The target, a DUF3969 domain-containing protein from Pseudomonas: MEKTVALAIEALEPEEATRLVCALALGLLRAVQDEAIDLEEAERLLFSPRTAHTLQHKGLGPELPQLILECCELEDVLSLIPERFAHNVEAMAERFSSLLKGDAGYEERTRKKAGRVDLYVIR

The starting antibody Fv: VH: QVQLQQWGAGLLKPSETLSLTCAVYGGSIGRYYWSWIRQPPGKGLEWIGEINASGSTNYNPSLKSRVTMSVDTSKNQFSLKVSSVTAADTAVYFCARSVRRSRGPSVWGKGTTVTVSS VL: QSVLTQPPSASGTPGQRVSISCSGSSSINFGHGVWWYQQLPGTAPKLLIFLTKYRPSGVPDRFSGSKSGTSASLAISGLRSEDEADYYCAARDSSNGALVFGTGTKVTVL

A model of the two together, with the target as the first chain:
């Protein structure tokens, strides 16, 4: 099986990368709620343990990688307690929204010009 | 909704190869981890191993040298072989599904009794 | 050498609470979650608890799970005669990724 990049994100600064991933996560969760994509596609694009590891390695932690890992539990919920799925999707979206609002992100946003932060997902 | 149906030879002689197959209904084999678990008479559960649709496996270290698992995505089935069986391999064998790696099984087959006699 | 140890038996009268412990060596990674299974005589195991504390649809809320340190626990409150079964915990061994089942606990309703 040939591995390919399903998604790549480039940002100039870690704070920008965090904001892009949060916005993507919110969009994917909404798309799942609206049945525009299924959960499997959202997992291929973003919500995987590999994504969480990559985010941690790129220094975008610890909160963002943890949220990604918690989204990996959504498949367990859909499979085993489907009546709670919609609630849990909304709860995750609220947590990404809170992170995107950036309680500490404003000052961090103005620093690190040193390099690019690349994120990609491999199936 | 996902259901597992399993079959295979139930009576073996020592040194033969145990071969069991599990068919997946109501879902795709391509997303999940598929496992085999066995239970000797009157004893507890023993995990044998797991496989995904790409053929990636992880086996119980104590059984690894005798165990082979395979997946047939076109038939939506996965299989277990245990070589060189002895009376110690007498057990009920269950196939099962886990949502993903690192999860315990959530859907179980009904079990197949395998007896190894001399 | 990973073992998840459970008491071999536990008992109670209807209405009582029964707790079953599950303990393992340091290589057992309860951080990846604990699974609990009920096995009625002659049947396949049934999932009662996943990811340490969650109940699948259809499992009564008198079943609950928790963990602390290197130990996990299943509690059955309001014990009923239909709860008489074998119970197994399961968790992953972090050293090799293998799933390990507990030694099993036979619950008897008196």
């Amino acid at each position: 099986m040939e591995k390919t990049v399903a998604l790549a994100i480039e940002a100039l600064e870690p704070e920008e990368a965090t904001r892009l991933v949060c916005a993507l996560a919110l969009g994917l969760l909404r798309a799942v709620q609206d049945e525009a994509i299924d959960l499997e596609e959202a997992e291929r694009l973003l919500f995987s343990p590999r994504t969480a590891h990559t985010l941690q390695h790129k220094g975008l932690g610890p909160e963002l990688p943890q949220l990604i890992l918690e989204c990996c539990e959504l498949e367990d919920v859909l499979s085993l307690i489907p009546e709670r799925f919609a609630h849990n999707v909304e709860a995750m979206a609220e947590r990404f929204s809170s992170l995107l609002k950036g309680d500490a992100g404003y000052e961090e946003r103005t620093r690190k010009k040193a390099g690019r932060v690349d994120l990609y997902v491999i199936r | 909704q996902v259901q597992l149906q399993q079959w295979g030879a139930g009576l073996l002689k020592p040194s033969e190869t145990l071969s069991l197959t599990c068919a997946v209904y109501g879902g795709s084999i391509g997303r999940y981890y598929w496992s085999w678990i066995r239970q000797p008479p009157g004893k507890g559960l023993e995990w044998i191993g797991e496989i995904n649709a790409s053929g990636s496996t992880n086996y119980n270290p104590s059984l690894k040298s005798r165990v082979t698992m395979s997946v047939d995505t076109s038939k939506n089935q996965f299989s277990l072989k245990v070589s060189s069986v002895t009376a110690a391999d007498t057990a009920v064998y269950f196939c099962a599904r886990s949502v993903r790696r690192s999860r315990g099984p959530s859907v179980w087959g009904k079990g197949t009794t395998v007896t190894v006699s001399s | 050498q990973s073992v998840l140890t459970q008491p071999p038996s536990a008992s109670g009268t209807p209405g009582q609470r029964v707790s079953i412990s599950c303990s393992g060596s340091s290589s057992i990674n309860f951080g990846h979650g604990v699974w609990w299974y009920q096995q009625l005589p002659g049947t396949a195991p049934k999932l009662l608890i996943f990811l340490t504390k969650y109940r699948p649809s259809g499992v009564p809320d008198r079943f609950s799970g928790s963990k602390s340190g290197t130990s996990a626990s299943l509690a059955i409150s309001g014990l009923r005669s239909e709860d008489e079964a074998d119970y197994y915990c399961a968790a992953r061994d972090s050293s090799n990724g293998a799933l390990v089942f507990g030694t099993g606990t036979k619950v008897t309703v008196l």

The site is mostly helical. It combines an acidic surface, including Glu40, Glu43, Glu73, Glu75 and Asp76, with a hydrophobic patch around Leu80 and Ile81. Target residues carry no prefix, while H: and L: mark the antibody's heavy and light chains, each numbered sequentially.

Every structure and effect here comes from a computer prediction, and none has been confirmed by experiment. Each mutant is built on, and compared with, the best design so far, called the template.

H:Arg31His changes a CDR-H1 arginine that rests against Glu40 and forms salt bridges with Glu40, Glu43 and Glu75. The swap is predicted to be harmless, though it brings no gain and is not kept. Histidine lies against Glu40 and Glu75 and hydrogen-bonds to the latter, which may make up for the lost bridges.

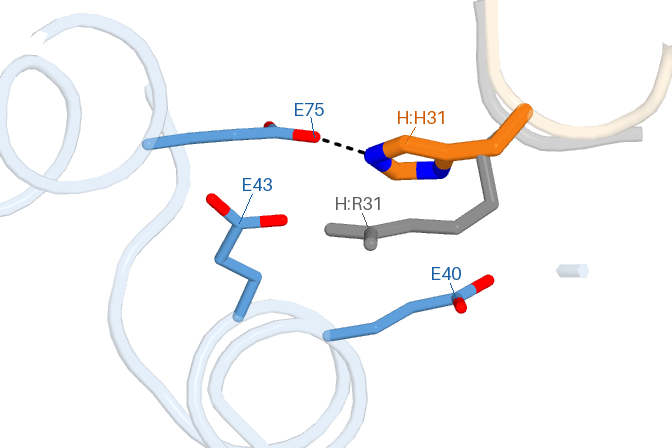
H:Arg31His, with the old side chain in gray, the new one in orange, and target residues Glu40, Glu43 and Glu75 in blue. Throughout, dashed lines are the polar contacts of just the one model drawn; a bond that most other predictions lack is treated as absent in the text.

L:Tyr54Asp replaces a CDR-L2 tyrosine that has no consistent contact with the target. Computed binding goes down sharply. The mutant cannot be placed reliably on the target, perhaps because the new carboxylate is repelled by nearby Glu73.

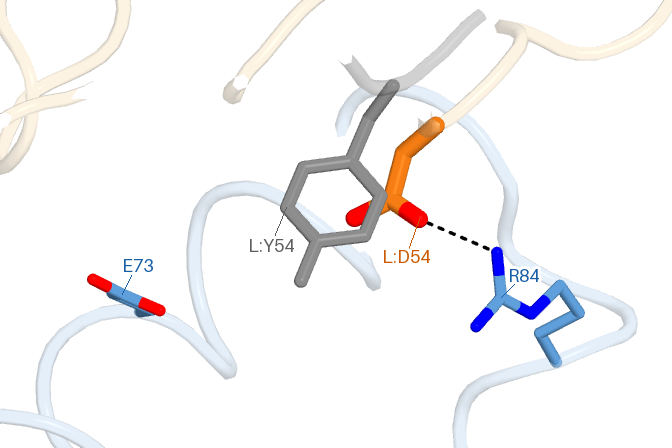
L:Tyr54Asp near target Glu73 and Arg84.

H:Arg31Ala cuts the arginine that bridges three glutamates down to a methyl group. This is computed to be unfavorable. Alanine makes no lasting contact, and presumably lacks both the reach and the polar group that arginine and histidine offer.

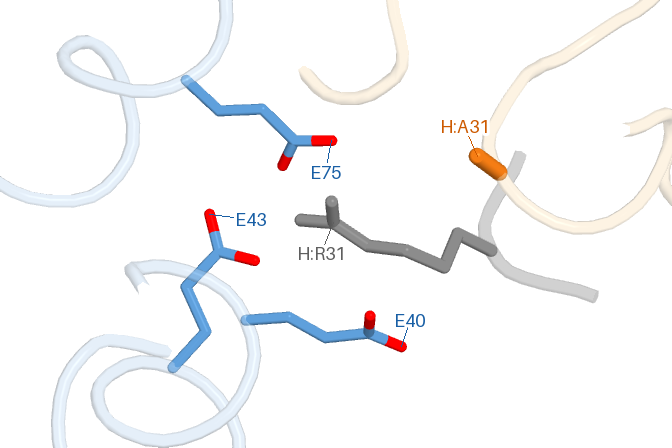
H:Arg31Ala with target Glu40, Glu43 and Glu75.

In CDR-H3, H:Arg103Lys alters a residue that lies against Asp76 and pairs with its charge. The calculation strongly disfavors it, and no dependable bound arrangement emerges. Since lysine is also positive, the position probably relies on arginine's extra length or its flat guanidinium group, which can donate several hydrogen bonds.

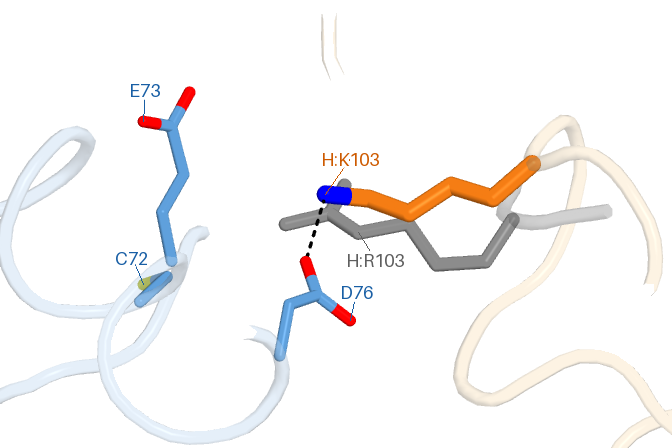
H:Arg103Lys with target Cys72, Glu73 and Asp76.

H:Arg31Ile puts a branched hydrocarbon in place of the salt bridges to Glu40, Glu43 and Glu75. The mutant is expected to be a weaker binder. Isoleucine only grazes Glu40 and Glu75. Taken with histidine and alanine, it suggests that bulk is not enough here without a hydrogen-bond donor for the glutamates.

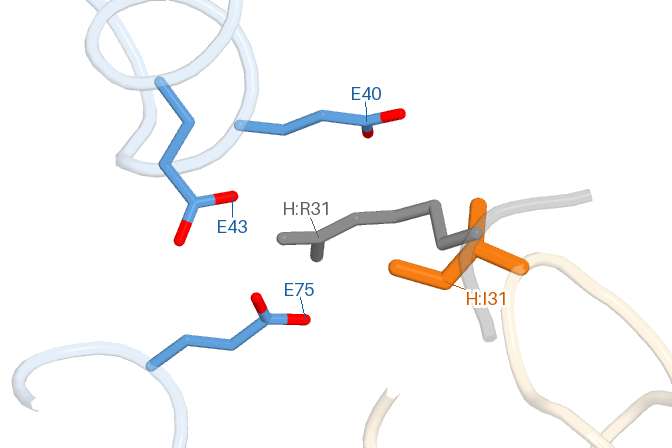
H:Arg31Ile beside target Glu40, Glu43 and Glu75.

H:Asn52Asp adds a negative charge at a CDR-H2 position that does not engage the target. Computed binding hardly moves, and the template stays. The aspartate finds no partner either, so it is probably too far from the acidic surface to be repelled.

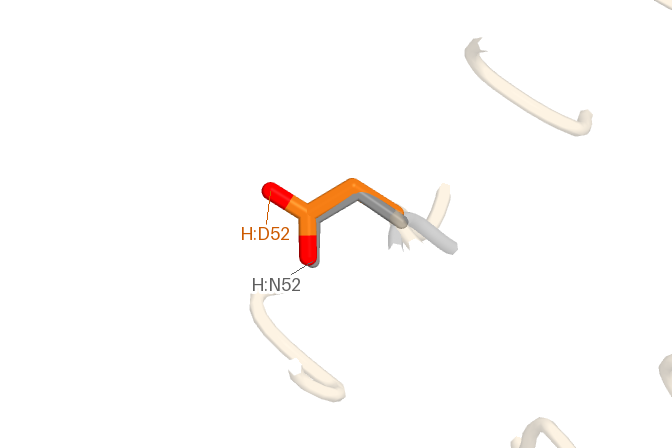
H:Asn52Asp, with no target residue close enough to draw.

L:Phe50Tyr adds a hydroxyl to a framework ring that sits against Asp76, Leu80 and Ile81. The swap is predicted to be very harmful. With no trustworthy model of the complex, the cause is uncertain, but a snug, partly hydrophobic contact may leave no room for a polar oxygen.

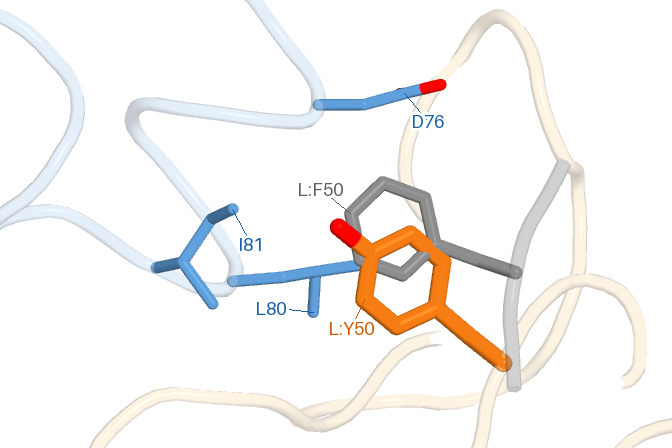
L:Phe50Tyr with target Asp76, Leu80 and Ile81.

L:Pro56Leu replaces a CDR-L2 proline that just brushes Leu80 and Ile81. Computed binding goes up, and this mutant becomes the template. Leucine settles against Leu80, a hydrophobic match that likely contributes to the gain.

Other contacts shift too. H:Val99 meets Ser79, and L:Tyr54 now hydrogen-bonds to Glu73 and touches Val77. In exchange, H:Arg31 stops packing against Glu40, H:Arg100 loses its bridge to Glu43, and the hydrogen bond between the backbones of L:Ser57 and Leu80 disappears.

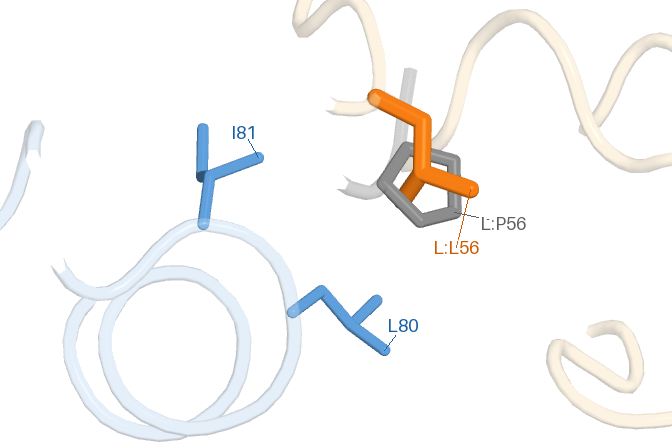
L:Pro56Leu beside target Leu80 and Ile81.

In the same loop, L:Leu51Pro changes a leucine that leans on Glu73 and Asp76. The result is expected to be a much weaker binder, and its position on the target is unresolved. Proline removes both leucine's reach and a backbone NH, and may distort the loop right beside L:Phe50.

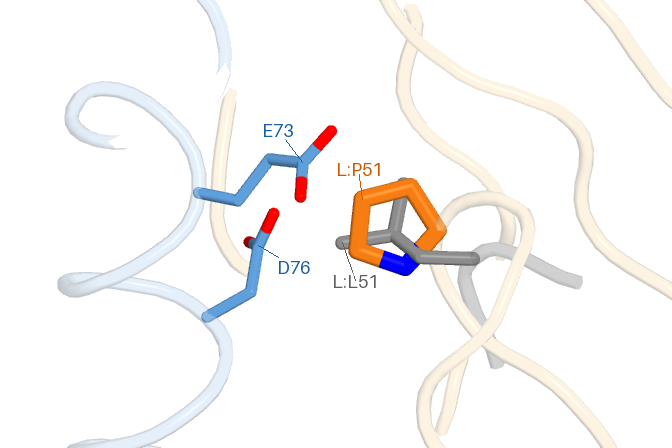
L:Leu51Pro with target Glu73 and Asp76.

L:Gly31Asp gives a side chain to a CDR-L1 glycine with no regular target partner. The calculation is indifferent, so the swap is left behind. The aspartate stays out of contact, and although H:Arg100 regains its bridge to Glu43, no clear benefit follows.

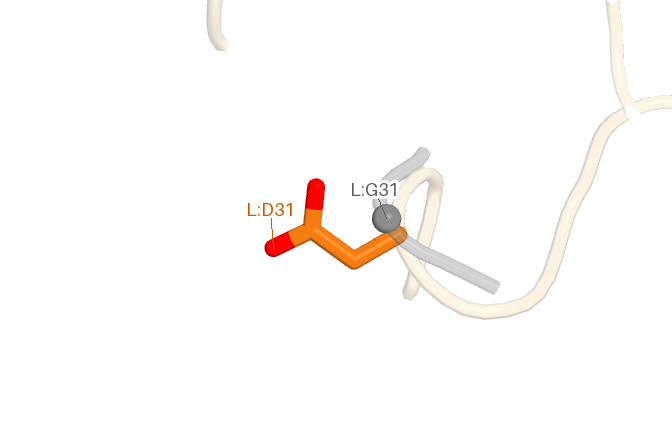
L:Gly31Asp, with no target residue in drawing range.

Next door, L:His32Phe changes another residue that has no steady hold on the target. It is computed to be favorable and joins the template. Phenylalanine makes no direct contact either, but the heavy chain's contacts rearrange. H:Arg101 now lies against Cys72 and Glu75 and takes over from H:Arg100 in bonding to the Cys72 backbone, while H:Arg31 loses its bridge to Glu40 and H:Val99 leaves Asp76. An indirect effect on CDR-H3 is plausible, though these trades do not clearly explain the gain.

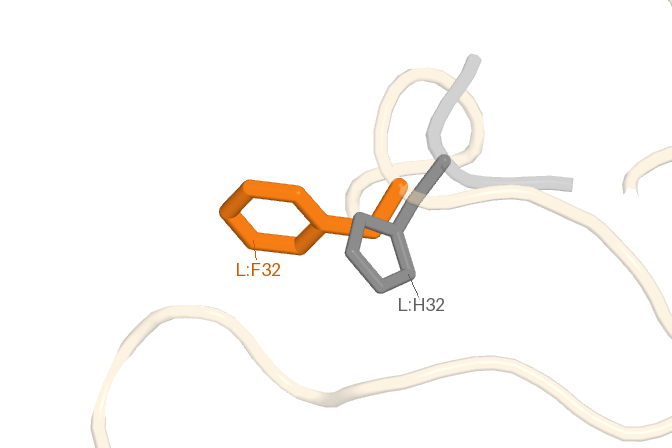
L:His32Phe, with no target residue near enough to show.

H:Ser102Tyr puts a large ring in place of a CDR-H3 serine that hydrogen-bonds to Asp76. The swap is predicted to be helpful and is carried forward. Tyrosine itself holds no stable target contact. Instead, H:Arg100 takes over from H:Arg101 at the Cys72 backbone and Glu75, and adds a salt bridge to Asp76. The ring may act by favoring a different loop shape.

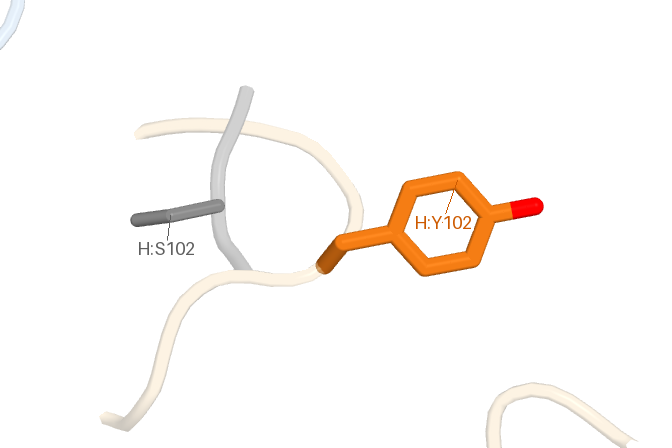
H:Ser102Tyr, with the old binder laid onto the new pose and no target residue close enough to draw.

L:Asn29Ser shortens a CDR-L1 residue outside the contact surface. Computed binding is essentially unchanged, and the template keeps its asparagine. Serine also stays clear of the target, which probably explains the lack of effect.

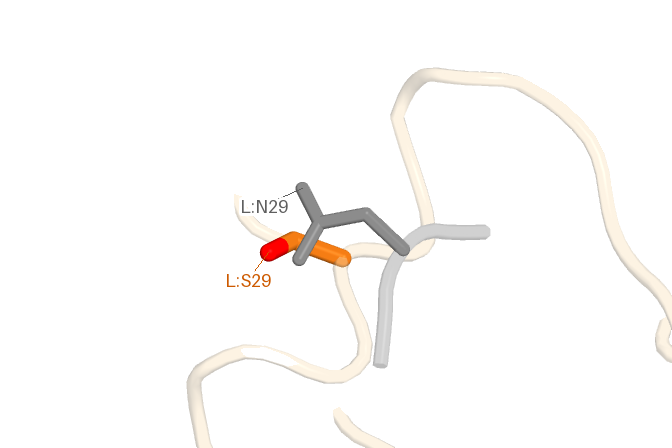
L:Asn29Ser, with no target residue within drawing distance.

H:Arg100Trp replaces the arginine that bonds to the Cys72 backbone, rests on Glu75, and bridges Glu75 and Asp76. This mutant is disfavored by the calculation. Tryptophan still lies against Glu75 but makes none of the polar contacts, suggesting that packing alone is a poor substitute among these carboxylates.

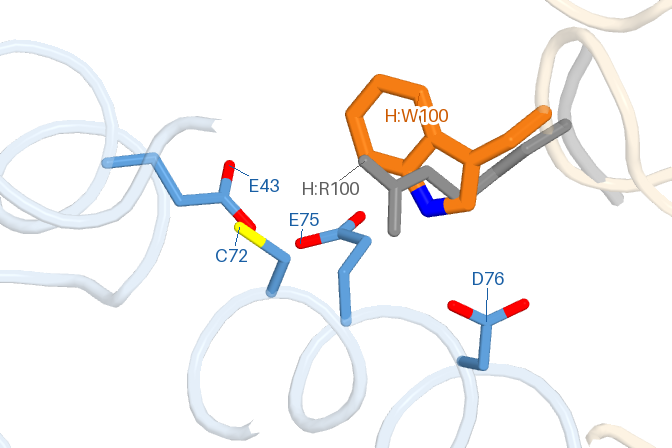
H:Arg100Trp with target Glu43, Cys72, Glu75 and Asp76.

L:Tyr54Met changes a tyrosine that, in this template, hydrogen-bonds to Glu73 and touches Glu73, Val77 and Ile81. Computed binding goes down. Methionine keeps only the Val77 contact, and H:Arg100 loses its bridge to Asp76. Tyrosine seems to suit this border between acidic and hydrophobic surface by offering both a ring and a hydrogen-bond donor, which methionine and aspartate lack.

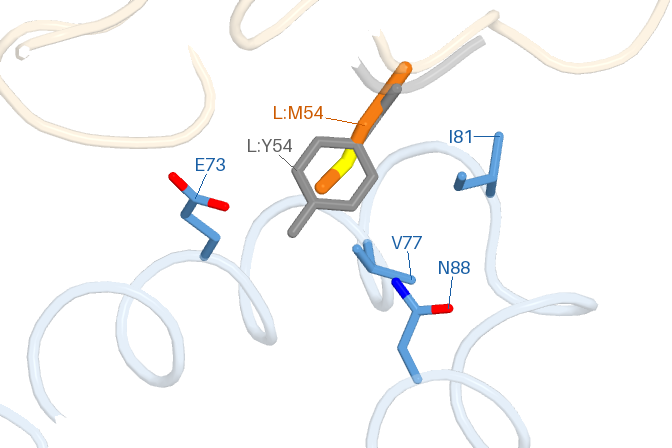
L:Tyr54Met with target Glu73, Val77, Ile81 and Asn88.

H:Arg100Lys puts an amine in place of the guanidinium that engages Cys72, Glu75 and Asp76. The swap is predicted to be neutral, and the template stands. Lysine keeps the bond to the Cys72 backbone and bridges Glu43 and Glu75. Nearby, H:Val99 gains contact with Glu75 and Asp76, and H:Arg103 also bonds to the Cys72 backbone. Unlike H:Arg103, this position appears to accept either long, positive side chain.

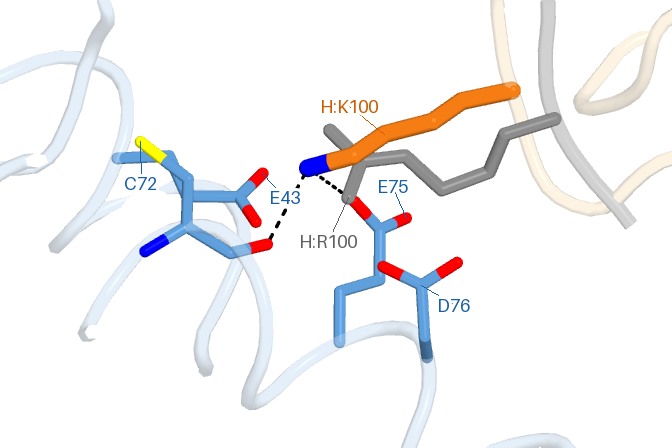
H:Arg100Lys with target Glu43, Cys72, Glu75 and Asp76.

The best design is H:Ser102Tyr/L:His32Phe/L:Pro56Leu. Its interface is modelled with confidence, and it is expected to be a much stronger binder than the starting antibody.

Its sequence: VH: QVQLQQWGAGLLKPSETLSLTCAVYGGSIGRYYWSWIRQPPGKGLEWIGEINASGSTNYNPSLKSRVTMSVDTSKNQFSLKVSSVTAADTAVYFCARSVRRYRGPSVWGKGTTVTVSS VL: QSVLTQPPSASGTPGQRVSISCSGSSSINFGFGVWWYQQLPGTAPKLLIFLTKYRLSGVPDRFSGSKSGTSASLAISGLRSEDEADYYCAARDSSNGALVFGTGTKVTVL

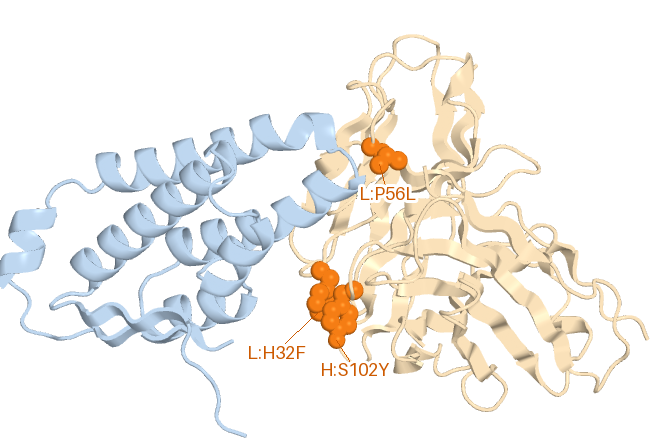
The final complex, with the target in pale blue, the binder in pale orange and the side chains changed from the start as orange spheres.

On the acidic part of this target, the predictions favor long side chains that donate hydrogen bonds. That means arginine at H:103 against Asp76, arginine or lysine at H:100 for Glu75 and the Cys72 backbone, and arginine or histidine at H:31 near Glu40. Around the hydrophobic patch, they favor L:Phe50 and L:Leu56 against Leu80, with L:Leu51 and L:Tyr54 covering the border toward Glu73. The aromatic residues L:Phe32 and H:Tyr102 are favored too, apparently through indirect effects on CDR-H3.

The calculations argue against nonpolar replacements at H:31 and H:100, proline at L:51, and trading L:Tyr54 for an acidic or flexible nonpolar side chain. They also warn against assuming that a conservative swap is safe, since lysine at H:103 and tyrosine at L:50 are both predicted to be very harmful.